The binder covered a patch of the molybdopterin synthase sulfur carrier subunit made up of a short helix, the face of a few strands, and neighbouring loops that include the C-terminal tail. The target comes from Betaproteobacteria, and the binder was an antibody Fv.

Target sequence: MPKINLRLFALLREQTGVDRESLQTSAQSVAALRAELVQRGGAWASLQESARFKAAINQTLAGEDHAIQDGDEVAFFPPVTGG

Starting design: VH: EVQLVQSGAEVKKPGASVKVSCKASGYNITSYYIYWVRQAPGQGLEWIGEIFSYFDRLNFNEKFKSRATLTVDTSTSTAYLELSSLRSEDTAVYYCARDPGFKYWGQGTLVTVSS VL: DIQMTQSPSSLSASVGDRVTITCKASQNIYYYLAWFQQKPGKAPKGLIYSADKLHSGVPSRFSGSGSGTDFTLTISSLQPEDFATYYCQQSYDDTLTFGQGTKVEIK

Here is the predicted structure of the unmutated complex.
């Protein structure tokens, strides 16, 4: 199973209490990883709003279909307000 | 302890520029958005723009977009607002703040624009 | 732009009173609303985020409620240090907009 480095920023970081997390996952795309994290419940459920909570892989914006590979840094963050 | 410490008061003439600094401590400046907000004397709060320095995302209130520049120097953990073509209506206290919910604010920087 | 309208613009109340301030958004902003306190000559201070979440260190007499377009800040028992102006702010869309403020004066 791929091992990725999860990063959360801003509101997501505050609500989940997570800045960084090393995660083993069978998810093969941003959408799959998002769904896995939403299953944690609580504050993680906000991630299901994919139009508002964007992802980046290795500091590059990533769409929902973007593949996830072993060693990737996968970041989730709220939208740029007004942007 | 999270702190945002801003540069001192400025007096400027119309047409000049001002650069206000906001030094962040107690956290990694790349982990949060930095917002810039101003307040004219006796008035409410007005959003200027924000920067997310993890990968240089910027957003501006359209009113300021042509005159405002936002930057972050991650080596000094300092955010900057530069506002050009100043006019008397730009007289205000300028604040930096950190998201979410703006729990942390800088102390404010008074910029006075007068002939 | 999403317009944020606060009510009332000002109020006078006594220590111990329950104070309620409302904020109305011109369109659905879900729960993307924050409340701030500002004392004269001081920087604003965040109280509430995500409509009803209290920032750490904020006294429990402050509470937020609402979603969608109608939001409320409540101070359950007004204290002398609560004499201030209160602002709501939305962060749902591409712009940040603030309410015009509500000044709370102690009788």

All structures and binding effects described here were predicted by a model, not measured in a lab. Binder residues carry H: for the heavy chain or L: for the light, target residues have no prefix, and numbering is sequential along each chain. Each mutant was made from, and compared with, the best design so far, called the incumbent.

## Mutant 1: L:Y92F

L:Y92F had a roughly neutral predicted effect, and the starting design stayed the incumbent. In CDR-L3, the tyrosine had rested against R52 and hydrogen-bonded to it through the backbone. Phenylalanine keeps both ring and backbone, so the hydroxyl may matter little, but the mutant's pose was too uncertain to confirm this.

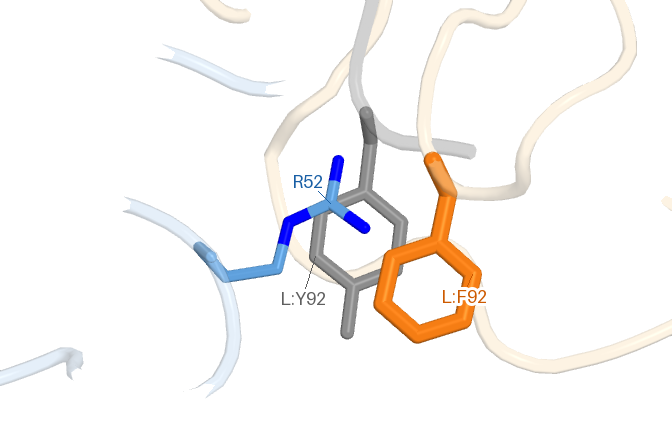
L:Y92F beside R52, with the old side chain gray, the new one orange and the target blue. The close-ups each come from a single predicted structure, whose polar contacts are dashed; some don't hold up in repeat predictions, and the text doesn't count them.

## Mutant 2: H:E50D/L:S91R/L:Y92K

The predicted effect of H:E50D/L:S91R/L:Y92K was negative. H:E50 had touched V80, while the backbones of L:S91 and L:Y92 had bonded to R52. No reliable pose emerged. Placing two positive side chains near an arginine is a plausible cause, though the shorter acid at H:50 could also have contributed.

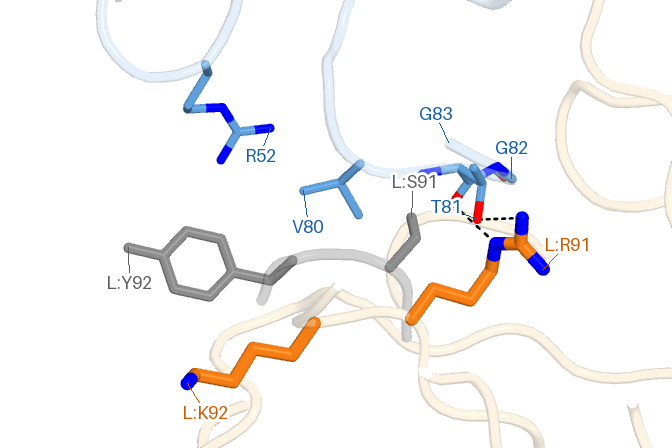
L:S91R and L:Y92K with R52 and the tail from V80 to G83.

## Mutant 3: H:P100G/L:H55S

H:P100G/L:H55S had a positive predicted effect and became the incumbent. The CDR-H3 proline had lain against L11 and E14, whereas glycine only grazed them and G83. Neither histidine nor serine at L:55 made a steady contact.

Around the tail, H:Y33 gained a hydrogen bond to the V80 backbone, H:R57 gained one to the P79 backbone, and L:S91 met G82, while H:Y35 lost its bond to T81. A more flexible loop may have let the tail settle differently, but the two changes were not tested apart.

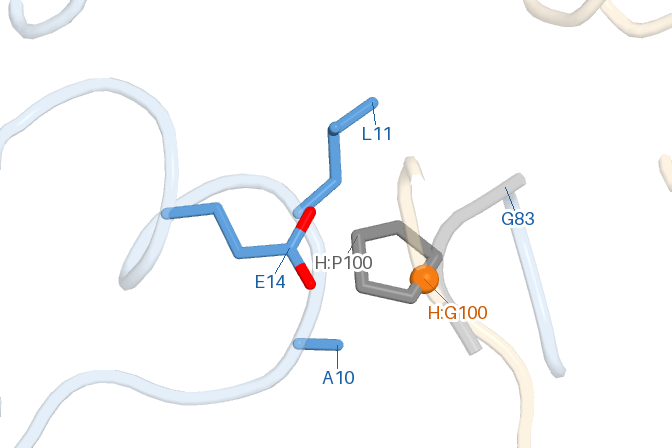
H:P100G with A10, L11, E14 and G83.

## Mutant 4: H:Y33W

For H:Y33W, the predicted effect was negative. This CDR-H1 tyrosine had hydrogen-bonded to the backbone of P78, P79 and V80 and nestled against the tail. The model could not place the mutant with confidence. Tryptophan is bulkier and has no hydroxyl, so it probably could not reproduce that close polar fit.

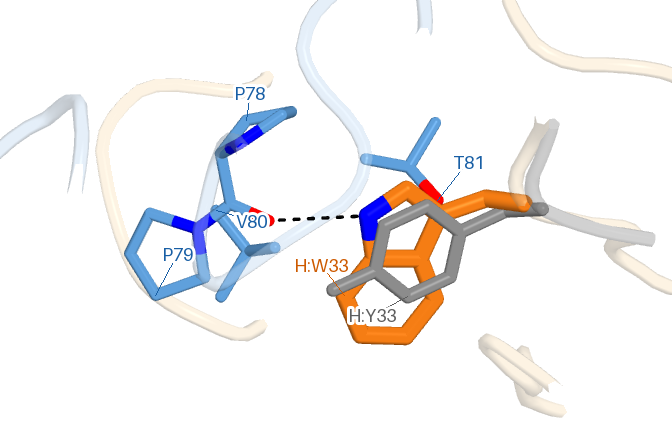
H:Y33W beside P78, P79, V80 and T81.

## Mutant 5: H:G100R/H:K103F/L:Y32I

H:G100R/H:K103F/L:Y32I had a strongly negative predicted effect. H:G100 had sat close to the helix and tail, H:K103 had no steady partner, and L:Y32 had bonded to E49 while leaning on R52. With no trustworthy pose, the cause stayed open. Arginine may have crowded the glycine's space, and isoleucine cannot make the tyrosine's side-chain hydrogen bond.

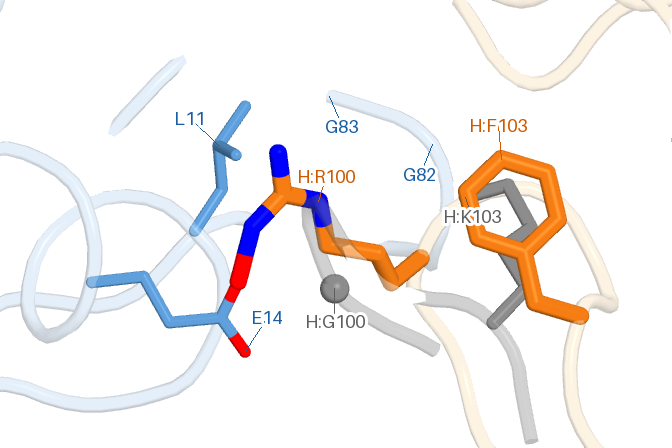
H:G100R and H:K103F with L11, E14, G82 and G83.

## Mutant 6: H:S31D/H:G101K/H:K103S

With H:S31D/H:G101K/H:K103S, the predicted effect was positive, and this mutant took over as incumbent. In CDR-H1, the aspartate kept the serine's backbone bond to A10 and added salt bridges to R7 and R13. In CDR-H3, the lysine kept the glycine's backbone bond to E14 and also lay against that residue. Position H:103 still had no steady contact.

Elsewhere, H:F55 reached A56 and H:R57 reached F77, although H:R57 also neared the positive K54 and H:Y33 lost some hold on the tail. An acid between two arginines and a base beside a glutamate both make chemical sense, but neither can take sole credit.

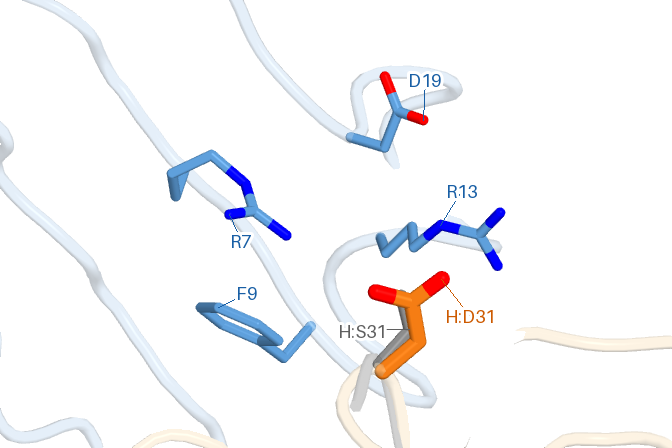
H:S31D with R7, F9, R13 and D19.

## Mutant 7: H:I34M/H:Y54E/H:G100I

The predicted effect of H:I34M/H:Y54E/H:G100I was strongly negative. H:Y54, in CDR-H2, had covered F9, Q59 and A75 and bonded to E73. Glutamate kept F9, bonded to Q59 and formed a salt bridge with R7, but gave up A75 and E73. H:I100 only brushed E14 and G82, and H:34 had no steady contact before or after.

The pose shifted, and H:Y32 lost its bond to E14. The new salt bridge apparently could not offset the lost ring, the added bulk at H:100, or both.

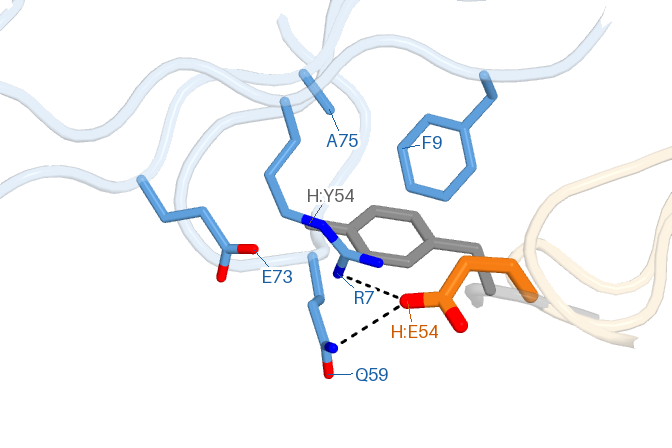
H:Y54E with R7, F9, Q59, E73 and A75.

## Mutant 8: H:R98V/H:G100N/L:Y32G

H:R98V/H:G100N/L:Y32G produced a large negative predicted effect. H:R98 had formed a salt bridge with E14, and L:Y32 had bonded to E49 and R52 and touched P79. Valine and glycine can supply neither that charge nor that ring, and asparagine added bulk at H:100. Any of these could have hurt, and the pose was too doubtful to say more.

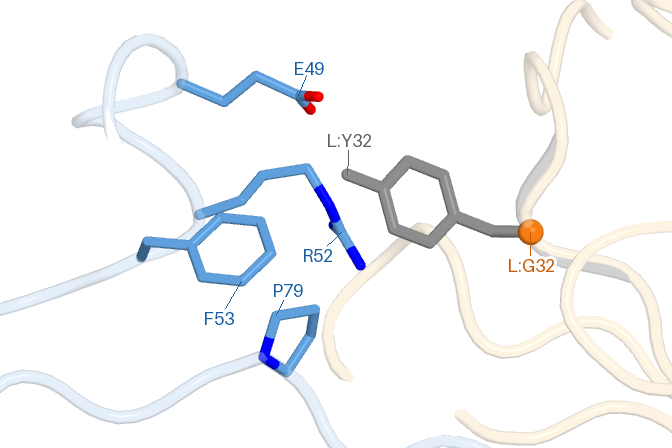
L:Y32G, laid onto the incumbent's pose, with E49, R52, F53 and P79.

## Mutant 9: H:Y54V

On its own, H:Y54V had a negative predicted effect. Valine still touched F9 but lost Q59, A75 and the hydrogen bond to E73. A new contact between H:F55 and F9 did not make up the difference. This isolated change suggests that the site rewards tyrosine's reach, with a ring across the strands and a hydroxyl at the far end.

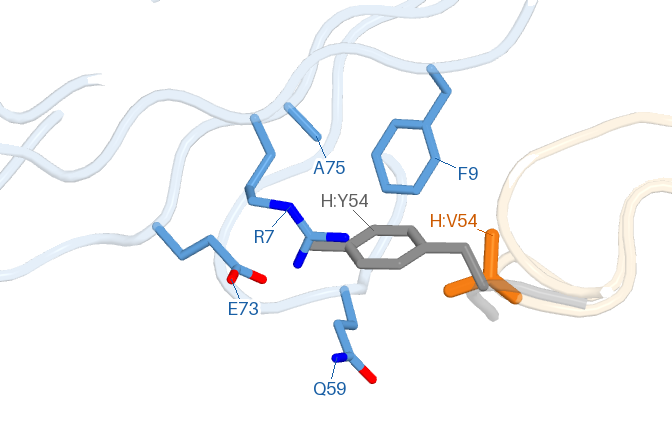
H:Y54V against R7, F9, Q59, E73 and A75.

## Mutant 10: H:F52L/H:K101E

The predicted effect was negative for H:F52L/H:K101E. Leucine retained the phenylalanine's contacts with F9 and F77. Glutamate retained the backbone bond to E14 but put a negative charge next to it, and the light chain lost contacts with P79 and G82. Repulsion is the most visible explanation, though leucine may also fit the aromatic pair less well.

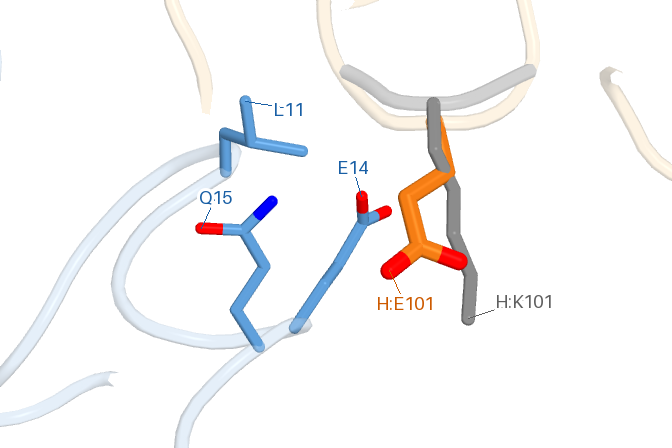
H:K101E beside L11, E14 and Q15.

## Mutant 11: H:Y54L/H:F55L/L:S91A

H:Y54L/H:F55L/L:S91A came out with a strongly negative predicted effect. H:L54 kept F9 and Q59 but lost A75 and E73, while H:L55 kept A56, Q59 and F77 but lost L61. L:A91 preserved the backbone bond to R52 and dropped the serine's bond to the V80 backbone. Each replacement was smaller than the original, and the losses probably added up.

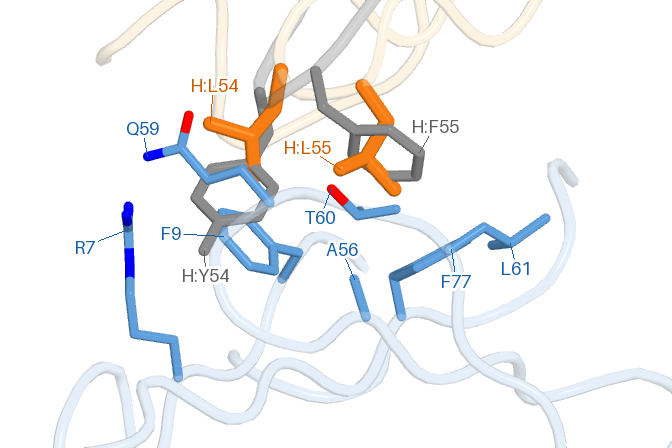
H:F55L and H:Y54L with R7, F9, A56, Q59, L61 and F77.

## Mutant 12: H:F102R

H:F102R had a strongly positive predicted effect and became the new incumbent. The CDR-H3 phenylalanine had made no steady contact, and the arginine only just reached G83. Nearby, H:Y35 gained contact with V80, H:D99 bonded to the T81 backbone, and H:K101 reached Q15.

The arginine's slight contact does not explain so large a gain. G83 ends the target chain, so a positive charge may suit its terminal carboxylate, or the change may have reshaped the loop around the tail.

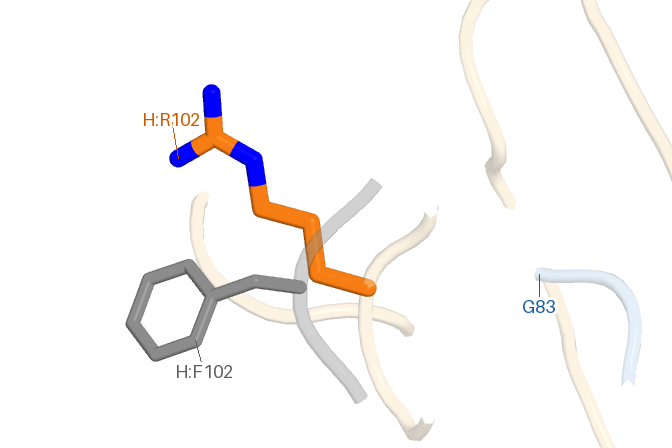
H:F102R near G83.

## Mutant 13: H:T30I/H:K101R/L:D94K

For H:T30I/H:K101R/L:D94K, the predicted effect was strongly negative. H:R101 matched the lysine's contacts with L11, E14 and Q15. The other positions were peripheral: H:30 went from grazing F9 to grazing R7 as well, and L:94 from brushing R52 and K54 to brushing V80.

H:Y33 gained tail contacts, but H:Y35 and H:E50 lost V80, and H:F55 lost L61. Swapping an acid for a base near R52 and K54 may have been costly, though the contacts offered no clear cause.

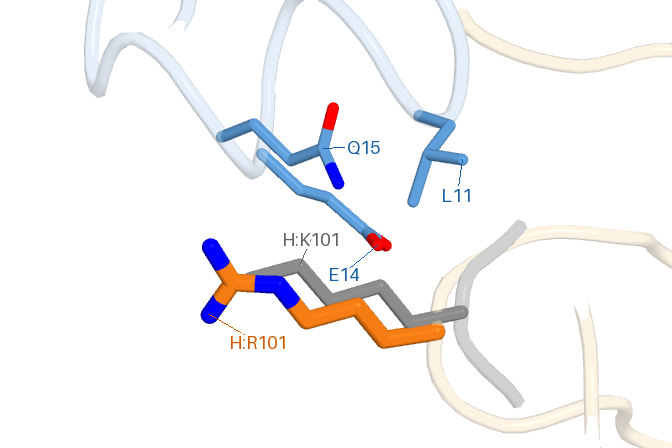
H:K101R with L11, E14 and Q15.

## Mutant 14: L:Y32D

The single change L:Y32D had a negative predicted effect. The CDR-L1 tyrosine had bonded to E49 and rested on R52 and P79, and aspartate traded all this for a salt bridge with R52. L:Y31 gained a bond to R52 but no longer lay against E49, and L:Y92 lost its backbone bond to R52. This mixed-charge loop seems to prefer a broad, neutral ring with a hydroxyl.

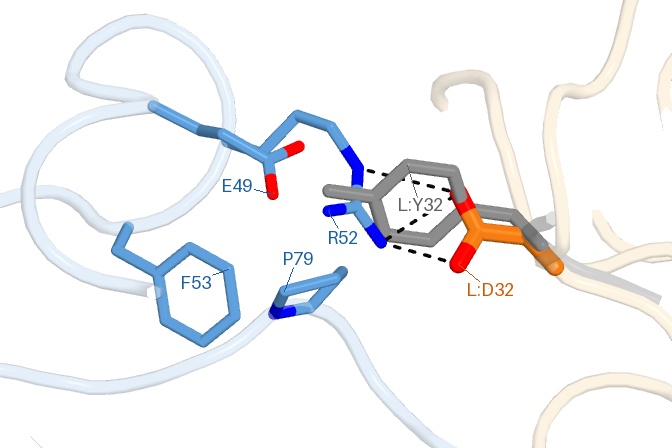
L:Y32D with E49, R52, F53 and P79.

## Mutant 15: H:D31E/H:F55S/H:D99E

A large negative predicted effect followed H:D31E/H:F55S/H:D99E. The longer acid at H:31 kept the salt bridge to R13, but lost R7 and approached the negative D19. H:S55 touched only L61, giving up A56, Q59 and F77. H:E99 still met V80 and bonded to T81, though no longer to its backbone. Both the lost ring and the altered reach of the acids may have mattered.

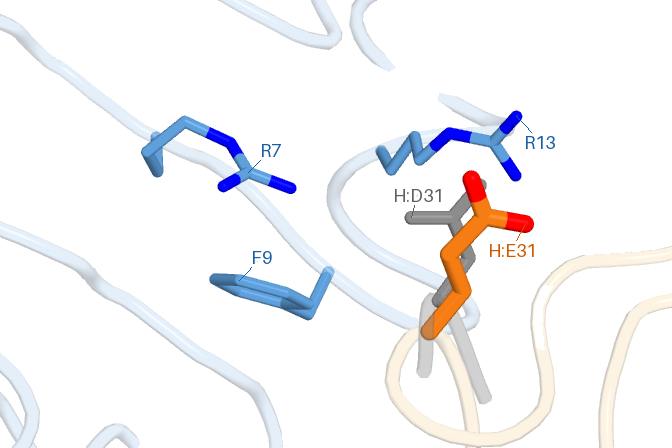
H:D31E with R7, F9 and R13.

## Mutant 16: H:K101W

H:K101W alone had a strongly negative predicted effect. Tryptophan kept the backbone bond and contact with E14 but lost L11 and Q15. Further away, H:D99 no longer lay against T81, and contacts with A56 and P79 disappeared. Lysine's flexible chain and positive tip probably suit this acidic stretch of helix better than a rigid, neutral ring.

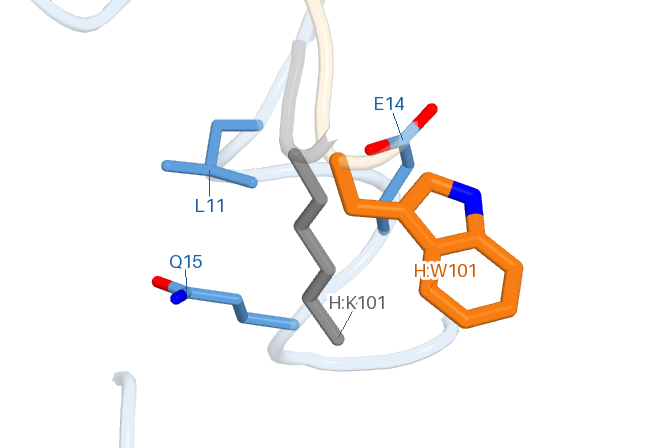
H:K101W against L11, E14 and Q15.

## Mutant 17: H:D31M/H:F52Y

The predicted effect of H:D31M/H:F52Y was strongly negative. Methionine kept the backbone bond to A10 and touched F9, but both salt bridges, to R7 and R13, vanished. H:Y52 met F9 and F77 as before, yet H:Y54 slipped off E73 and A75, and H:F55 off L61. The missing charge is a likely cause, though the added hydroxyl may also have disturbed CDR-H2.

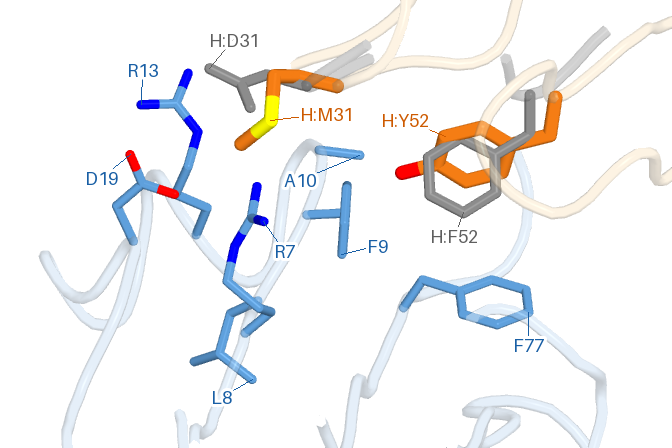
H:D31M and H:F52Y with R7, F9, A10, R13 and F77.

## What the target wants

The best design overall was mutant 12, which carried H:S31D/H:P100G/H:G101K/H:F102R/H:K103S/L:H55S. Its predicted binding was far better than the start's, and its interface was modelled with confidence. In that model, H:S103 and L:S55 both hydrogen-bonded to G83, although neither had made a steady contact when introduced.

Final design: VH: EVQLVQSGAEVKKPGASVKVSCKASGYNITDYYIYWVRQAPGQGLEWIGEIFSYFDRLNFNEKFKSRATLTVDTSTSTAYLELSSLRSEDTAVYYCARDGKRSYWGQGTLVTVSS VL: DIQMTQSPSSLSASVGDRVTITCKASQNIYYYLAWFQQKPGKAPKGLIYSADKLSSGVPSRFSGSGSGTDFTLTISSLQPEDFATYYCQQSYDDTLTFGQGTKVEIK

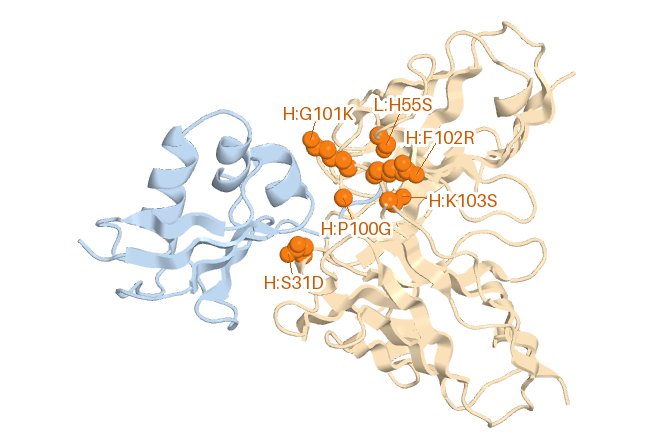
The final complex, with the target pale blue, the binder pale orange and the side chains that differ from the start as orange spheres.

Over the strands, the predictions favored aromatic rings: H:F52 on F9 and F77, H:Y54 reaching from F9 to E73, and H:F55 spanning A56, L61 and F77. Around the helix they favored complementary charges, with a short acid at H:31 for R7 and R13, and H:R98 and H:K101 beside E14.

Along the tail, the favored design offered hydrogen bonds to the target's backbone from H:Y33, H:D99 and L:S91, glycine at H:100, and arginine at H:102, the only gain traced to a single change. At E49 and R52, the predictions favored tyrosine at L:32.

They argued against tryptophan at H:33 or H:101, and against trading the tyrosines at H:54 and L:32 for smaller residues, even where that bought a salt bridge. More tentatively, since these changes came only in combination, they disfavored a side chain at H:100, an acid beside E14, and extra positive charge near R52 and K54.